Biochemist: How does the starting design, an 88-residue minibinder, sit on RNA polymerase subunit sigma-24?

Target sequence: MHEGPKIGLQLVENLGKKNELDADYLFHATKADLLLRMGDSHNAEAPYHQAISLSENVRETEFLRIKLEEVSNHRLVH

Starting binder: SAAEAAKEIAEIAEEILNSIPEDEDPDIIQSPEDNVKFIKKILKIIEKKEEEASSSSSSTAIEARLLLILAYLALLNLIEIIYLARNN

Co-folded model of the target and the binder:
């Protein structure tokens, strides 16, 4: 049995670097979305933060913060 | 193929972008143009990989499929942006 999600994440990160995608904030936002869809919400927070860091637009930053809050709320027990 | 699928994704993304009025709705939070540009960048990378991989590399095929998944997620994000803009 292979550890598909971890191997997939490594490949995404490698592709981002070798194709110069990792400077685009959408690469990180899309990576985070992929992680959420794979059920790895814990590891999705850092890519959303990176996307926010690279974004130069207040509207885009606000959208990314909404997505980040959704990840955090998914963990609320209340 | 991955390149053919990525082309379809890029065409759909452009069609969605062209359906947005020129006076952008102030409720559009994220730039739909950025999503289309990102998808097109991915398409070019996939096309280059498939040209280079004509014969043998399964690793290159896996990379192309992963890039296709990223392009698809960017398309879904574009659809979400339009949906949110219309429901504000």
């Amino acid at each position: 049995m292979h550890e598909g999600p971890k191997i997939g994440l490594q490949l995404v990160e490698n592709l981002g670097k070798k194709n110069e995608l990792d400077a685009d904030y959408l690469f990180h936002a899309t990576k985070a979305d992929l992680l959420l869809r794979m059920g790895d919400s814990h590891n999705a927070e850092a890519p959303y933060h990176q996307a926010i860091s690279l974004s130069e637009n207040v509207r885009e930053t606000e959208f990314l913060r909404i997505k980040l809050e959704e990840v955090s709320n998914h963990r609320l027990v209340h | 193929s991955a390149a053919e699928a990525a082309k379809e994704i890029a065409e759909i993304a452009e069609e969605i972008l062209n359906s947005i009025p020129e006076d952008e709705d102030p409720d559009i939070i994220q730039s739909p143009e950025d999503n289309v540009k990102f998808i097109k960048k991915i398409l070019k990378i996939i096309e280059k990989k498939e040209e280079e991989a004509s014969s043998s590399s399964s690793s290159t095929a896996i990379e192309a499929r992963l890039l296709l998944i990223l392009a698809y997620l960017a398309l879904l994000n574009l659809i979400e942006i339009i949906y949110l803009a219309r429901n504000n």

Structural biologist: Every verdict on binding, like every structure here, is computed rather than measured. The binder uses its second and third helices. On helix 2, Phe38 rests against the target's Leu21, Leu26 and Phe27. Helix 3 lays leucines along the target's Leu15, Thr30 and Leu34, while its Glu63 and Glu80 pair with the target's Lys18 and Lys67.

Biochemist: What does tyrosine in place of Leu84, on the binder's helix 3, do?

Structural biologist: It is expected to help, and this variant becomes the current lead. Leucine touches only the target's Phe63. The longer tyrosine keeps that contact, reaches Ile66 and hydrogen-bonds to Glu62, which probably explains the gain.

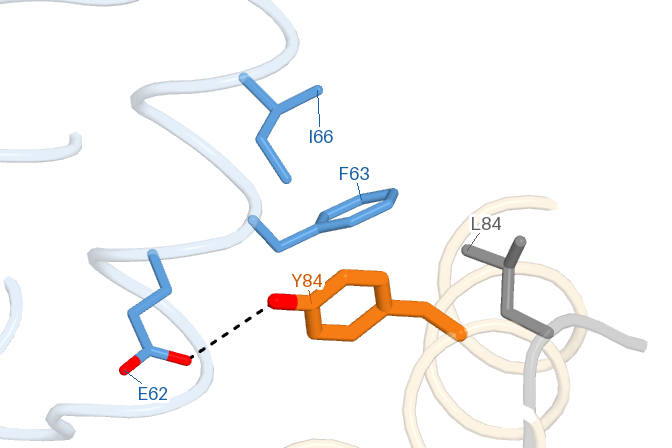
Tyrosine (orange) in place of Leu84 (gray), with the target's Glu62, Phe63 and Ile66 in blue. Each close-up shows one of several predicted models, with close polar atoms joined by dashes; only those that persist from model to model count as bonds in the text.

Biochemist: And tyrosine in place of Leu70, on the same helix?

Structural biologist: The predicted effect is strongly negative. Leu70 sits against the target's Phe27 and Thr30, where a large ring may not fit. That is an inference, since the variant cannot be placed reliably.

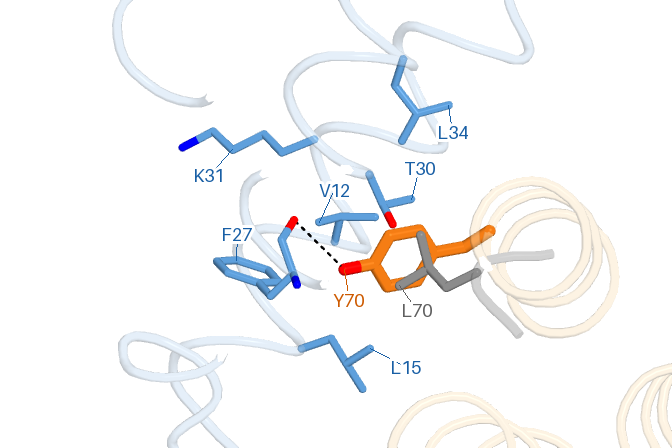
Tyrosine in place of Leu70, with target residues including Phe27 and Thr30.

Biochemist: What about valine in place of Asp34, on helix 2?

Structural biologist: It is computed to be highly unfavorable. Aspartate lies against the target's Tyr25 and hydrogen-bonds to it, whereas valine yields no trustworthy arrangement. A nonpolar, beta-branched residue may suit neither this polar spot nor the helix.

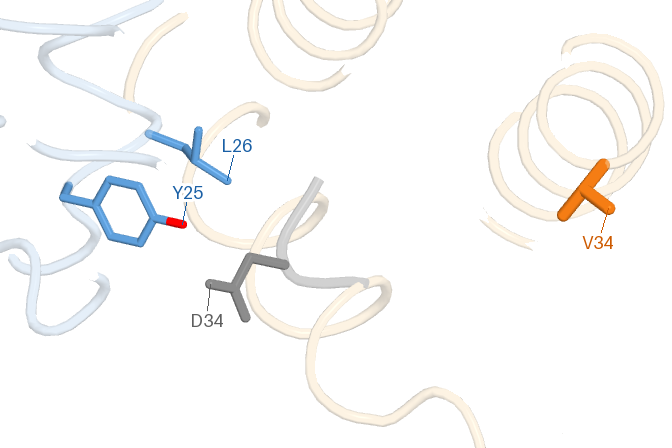
Valine in place of Asp34, overlaid on the earlier pose beside the target's Tyr25 and Leu26.

Biochemist: How does glutamine in place of Ile69 fare?

Structural biologist: It is predicted to be beneficial and joins Tyr84 in the current lead. Either residue at this helix 3 position only grazes the target's Leu34, so the contacts don't explain the gain.

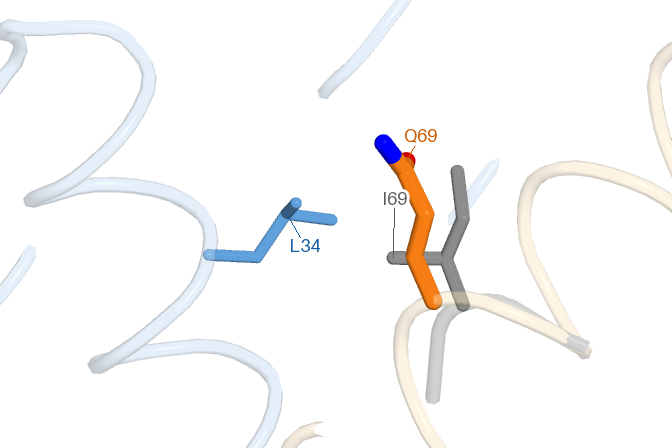
Glutamine in place of Ile69, near the target's Leu34.

Biochemist: Suppose helix 3 takes isoleucine in place of Leu70, arginine in place of Asn77 and leucine in place of Tyr84?

Structural biologist: Together they are expected to hurt. Where asparagine makes little contact, Arg77 meets the target's Ala29 and Phe63 and pairs with its Glu60, and helix 2 gains some packing. But position 70 loses the target's Phe27, position 84 loses its Ile66, and the binder's Glu80 loses its salt bridge. No single substitution can be blamed, although Leu84 undoes an earlier gain.

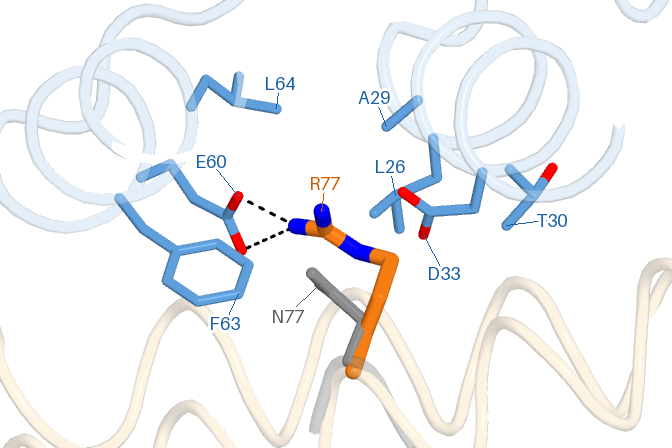
Arginine in place of Asn77, with target residues including Ala29, Glu60 and Phe63.

Biochemist: What happens with valine in place of the binder's Glu63?

Structural biologist: The predicted effect is negative. Valine still touches the target's Leu15 but cannot form the salt bridge to Lys18, the likely cost.

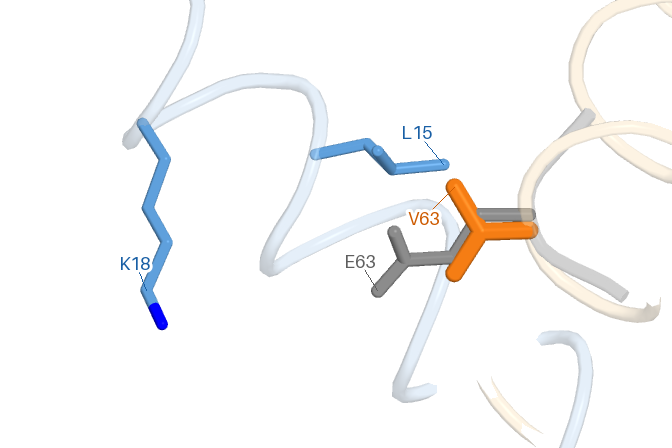
Valine in place of Glu63, beside the target's Leu15 and Lys18.

Biochemist: And arginine in place of Lys41, on helix 2?

Structural biologist: It is predicted to be neutral, so lysine stays. Both lean on the target's Leu21. Arginine trades a salt bridge with the target's Asp24 for hydrogen bonds to the backbone of Asn19 and Glu20, while the binder's Leu66 slips off the target's Val12. These changes may cancel.

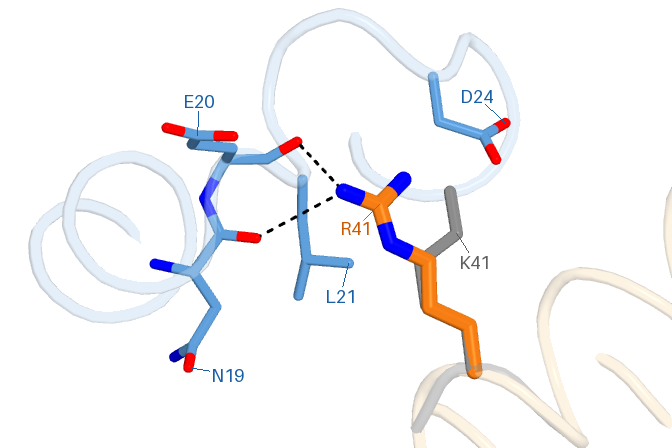
Arginine in place of Lys41, with the target's Asn19, Glu20, Leu21 and Asp24.

Biochemist: What does asparagine in place of Asp34 do?

Structural biologist: It is expected to make little difference and is not kept. It gives up the target's Tyr25 and hydrogen-bonds to Glu60 instead, apparently an even exchange.

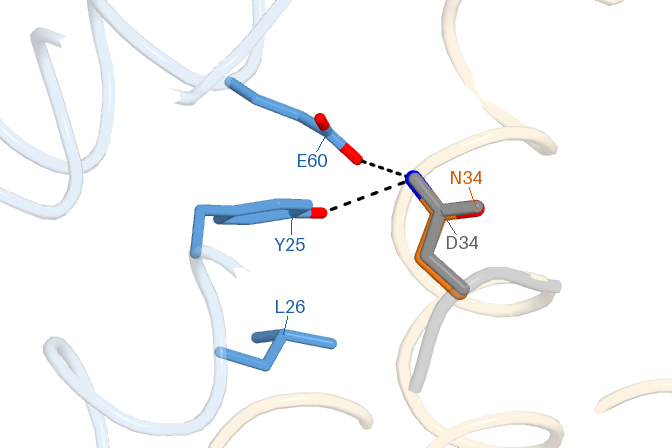
Asparagine in place of Asp34, with the target's Tyr25, Leu26 and Glu60.

Biochemist: How about lysine in place of Glu63?

Structural biologist: That is predicted to be severely deleterious. No dependable pose emerges, but reversing the charge beside the target's Lys18 would plausibly turn attraction into repulsion.

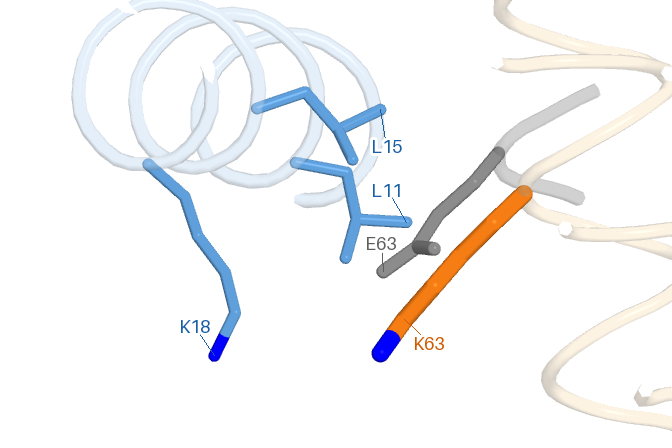
Lysine in place of Glu63, with the target's Leu11, Leu15 and Lys18.

Biochemist: And methionine in place of Leu76, on helix 3?

Structural biologist: It is computed to be neutral, leaving the current lead unchanged. Leucine only brushes the target's Arg37 and methionine finds no lasting partner, so little seems at stake.

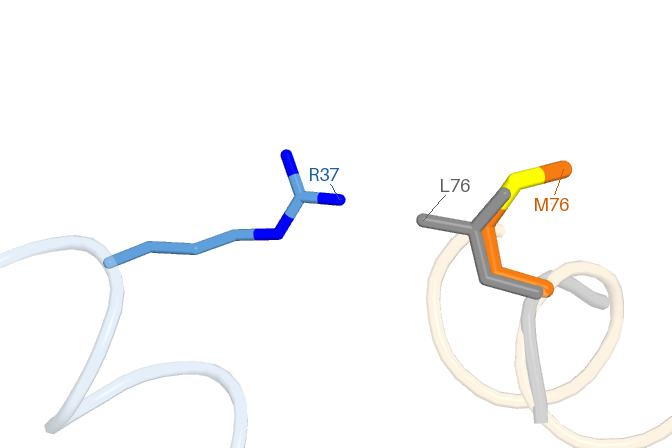
Methionine in place of Leu76, near the target's Arg37.

Biochemist: What about histidine in place of Phe38?

Structural biologist: It is expected to hurt. Both rings lie against the target's Asp24, Leu26 and Phe27, and histidine even adds a hydrogen bond to Asp24. Nearby, the binder's Ser31 takes over the target's Tyr25 from Asp34, which ends up near the like-charged Glu60. Probably this largely hydrophobic patch prefers the larger, less polar ring.

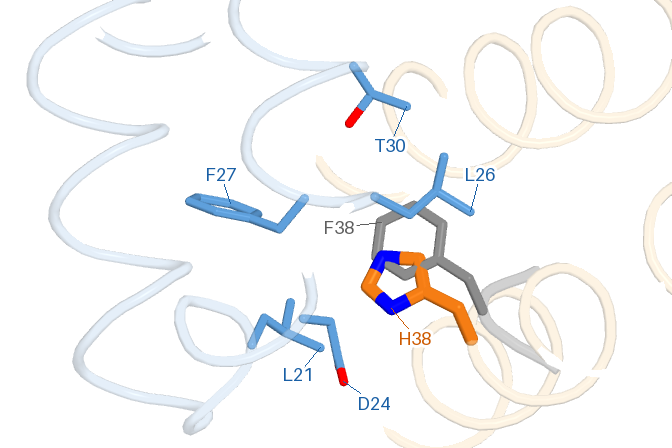
Histidine in place of Phe38, with target residues including Asp24, Leu26 and Phe27.

Biochemist: How does leucine in place of Ile20, in a binder loop, fare?

Structural biologist: The predicted effect is negligible, and isoleucine stays. Neither residue holds a contact with the target.

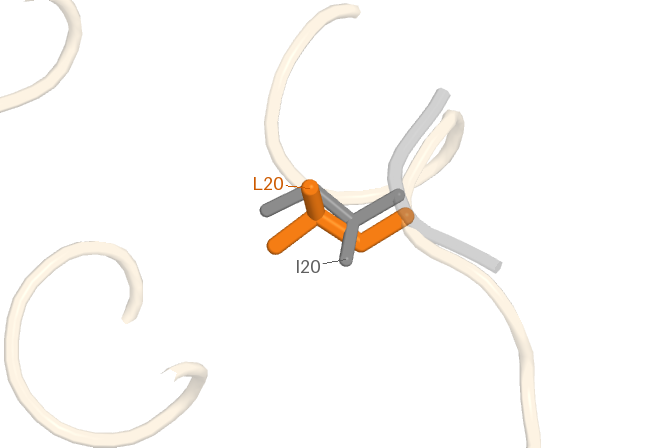
Leucine in place of Ile20, with no target residue near enough to show.

Biochemist: And methionine in place of Glu63?

Structural biologist: It is computed to be unfavorable. Contact with the target's Leu15 survives, but the Lys18 salt bridge goes, and the binder's Phe38 leaves the target's Asp24. Taken with valine and lysine, this suggests that the negative charge matters here.

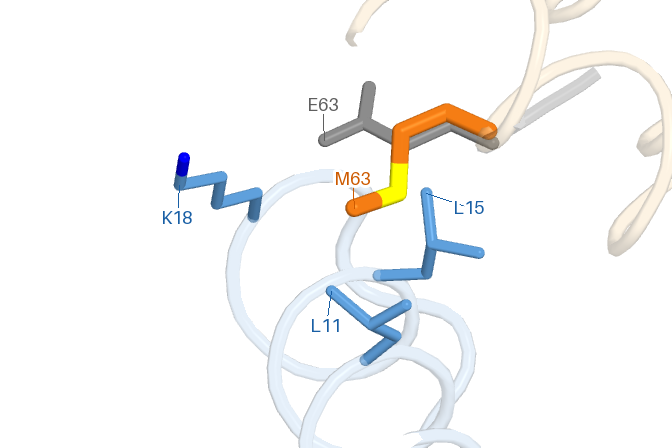
Methionine in place of Glu63, with the target's Leu11, Leu15 and Lys18.

Biochemist: What comes of glutamine in place of Asp34?

Structural biologist: It is predicted to be neutral and is not carried forward. Glutamine still rests on the target's Tyr25, but the hydrogen bond passes to the binder's Ser31, and Lys41 loses its salt bridge to the target's Asp24. As with asparagine, the acid at position 34 appears dispensable.

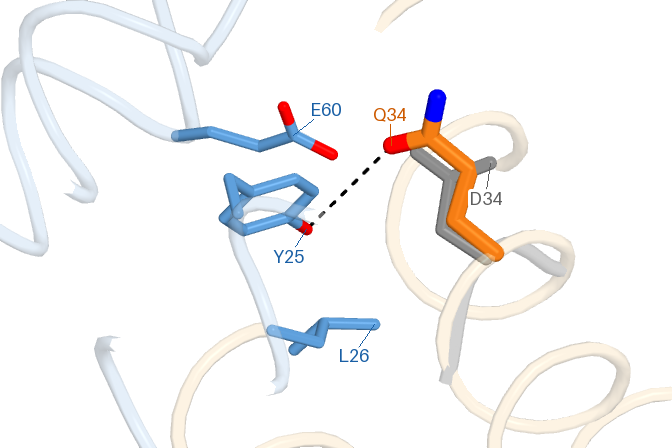
Glutamine in place of Asp34, with the target's Tyr25, Leu26 and Glu60.

Biochemist: And proline in place of Glu80?

Structural biologist: It is expected to hurt badly. Glutamate touches the target's Phe63 and pairs with Lys67. Proline does neither, and the binder's Tyr84 also loses Phe63. Lacking a backbone amide hydrogen, proline may distort helix 3 as well, so the lost charge need not be the whole cause.

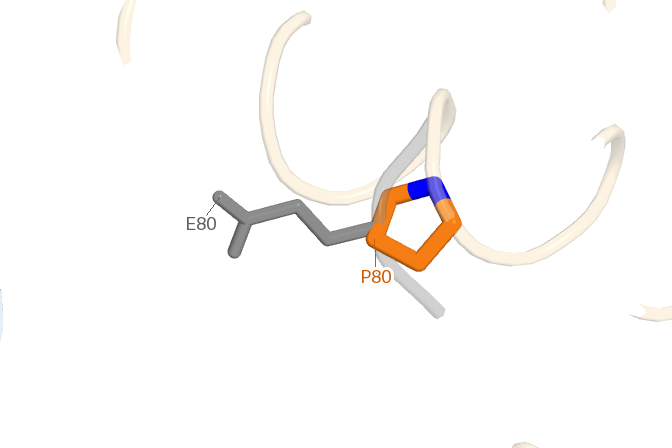
Proline in place of Glu80, with the earlier binder overlaid on the new pose and no target residue near enough to show.

Biochemist: What about phenylalanine in place of Ile20, arginine in place of Asp34 and alanine in place of Asn77?

Structural biologist: The combination is computed to be favorable and becomes the current lead. Arg34 leaves the target's Tyr25 for a salt bridge with Glu60. Ala77 settles against the target's Phe63, which asparagine only skims, and Phe20 makes no persistent contact. The binder's Lys41 shifts from the target's Asp24 to the backbone of Glu20. The new charge pair and closer packing are plausible reasons, but no variant separates these substitutions.

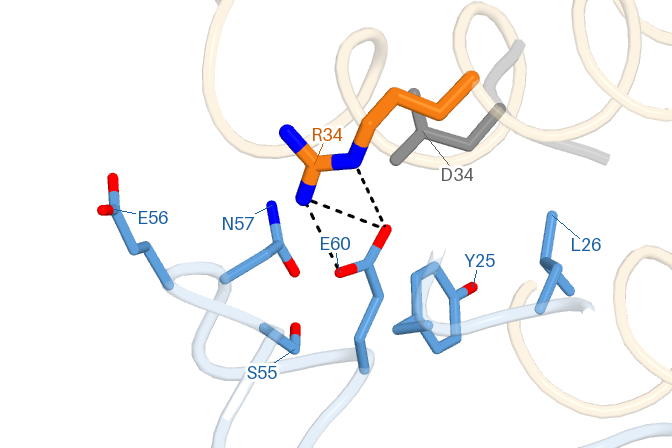
Arginine in place of Asp34, with target residues including Tyr25, Asn57 and Glu60.

Biochemist: And leucine in place of Ile28, isoleucine in place of Leu66 and serine in place of Leu73?

Structural biologist: Together they are predicted to be neutral, so the current lead stands. Position 28, on helix 2, still just grazes the target's Arg59, and position 66 keeps the target's Leu11 and Leu15. Along helix 3, Ser73 retains the target's Thr30 and Asp33 and loses Leu34 and Arg37. Its new hydrogen bond to Asp33, and a salt bridge from the binder's Asp25 to Arg59, may compensate.

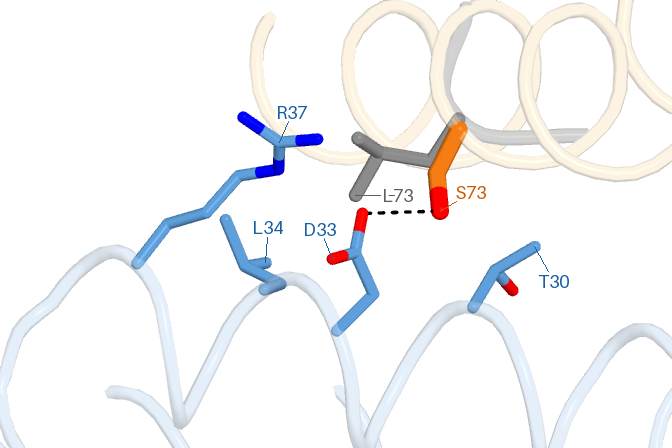
Serine in place of Leu73, with the target's Thr30, Asp33, Leu34 and Arg37.

Biochemist: Which design comes out best overall?

Structural biologist: The one carrying Phe20, Arg34, Gln69, Ala77 and Tyr84. It is predicted to be far better than the start, with a confidently modelled interface.

Its sequence: SAAEAAKEIAEIAEEILNSFPEDEDPDIIQSPERNVKFIKKILKIIEKKEEEASSSSSSTAIEARLLLQLAYLALLALIEIIYYARNN

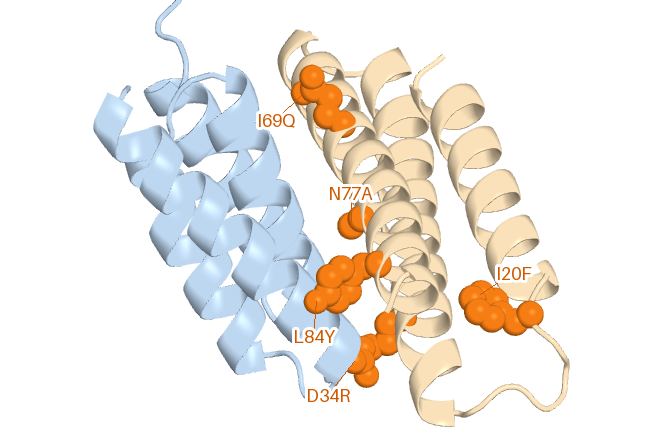
The final complex, with the target pale blue, the binder pale orange and side chains that differ from the start as orange spheres.

Biochemist: So what does this target want from a binder?

Structural biologist: The predictions favor a hydrophobic center flanked by matched charges. At the center, the binder's Phe38 and Leu70 cover the target's Leu26, Phe27 and Thr30. Tyrosine at 84 extends the packing to the target's Ile66, with Ala77 and Ile81 against its Phe63. Glutamates at 63 and 80 meet the target's Lys18 and Lys67.

Position 34 accepts several polar side chains, and arginine facing the target's Glu60 belongs to the best combination. Glutamine is favored at 69, for unclear reasons. The predictions argue against removing or reversing the charge at 63, and against valine at 34, histidine at 38, tyrosine at 70 and proline at 80.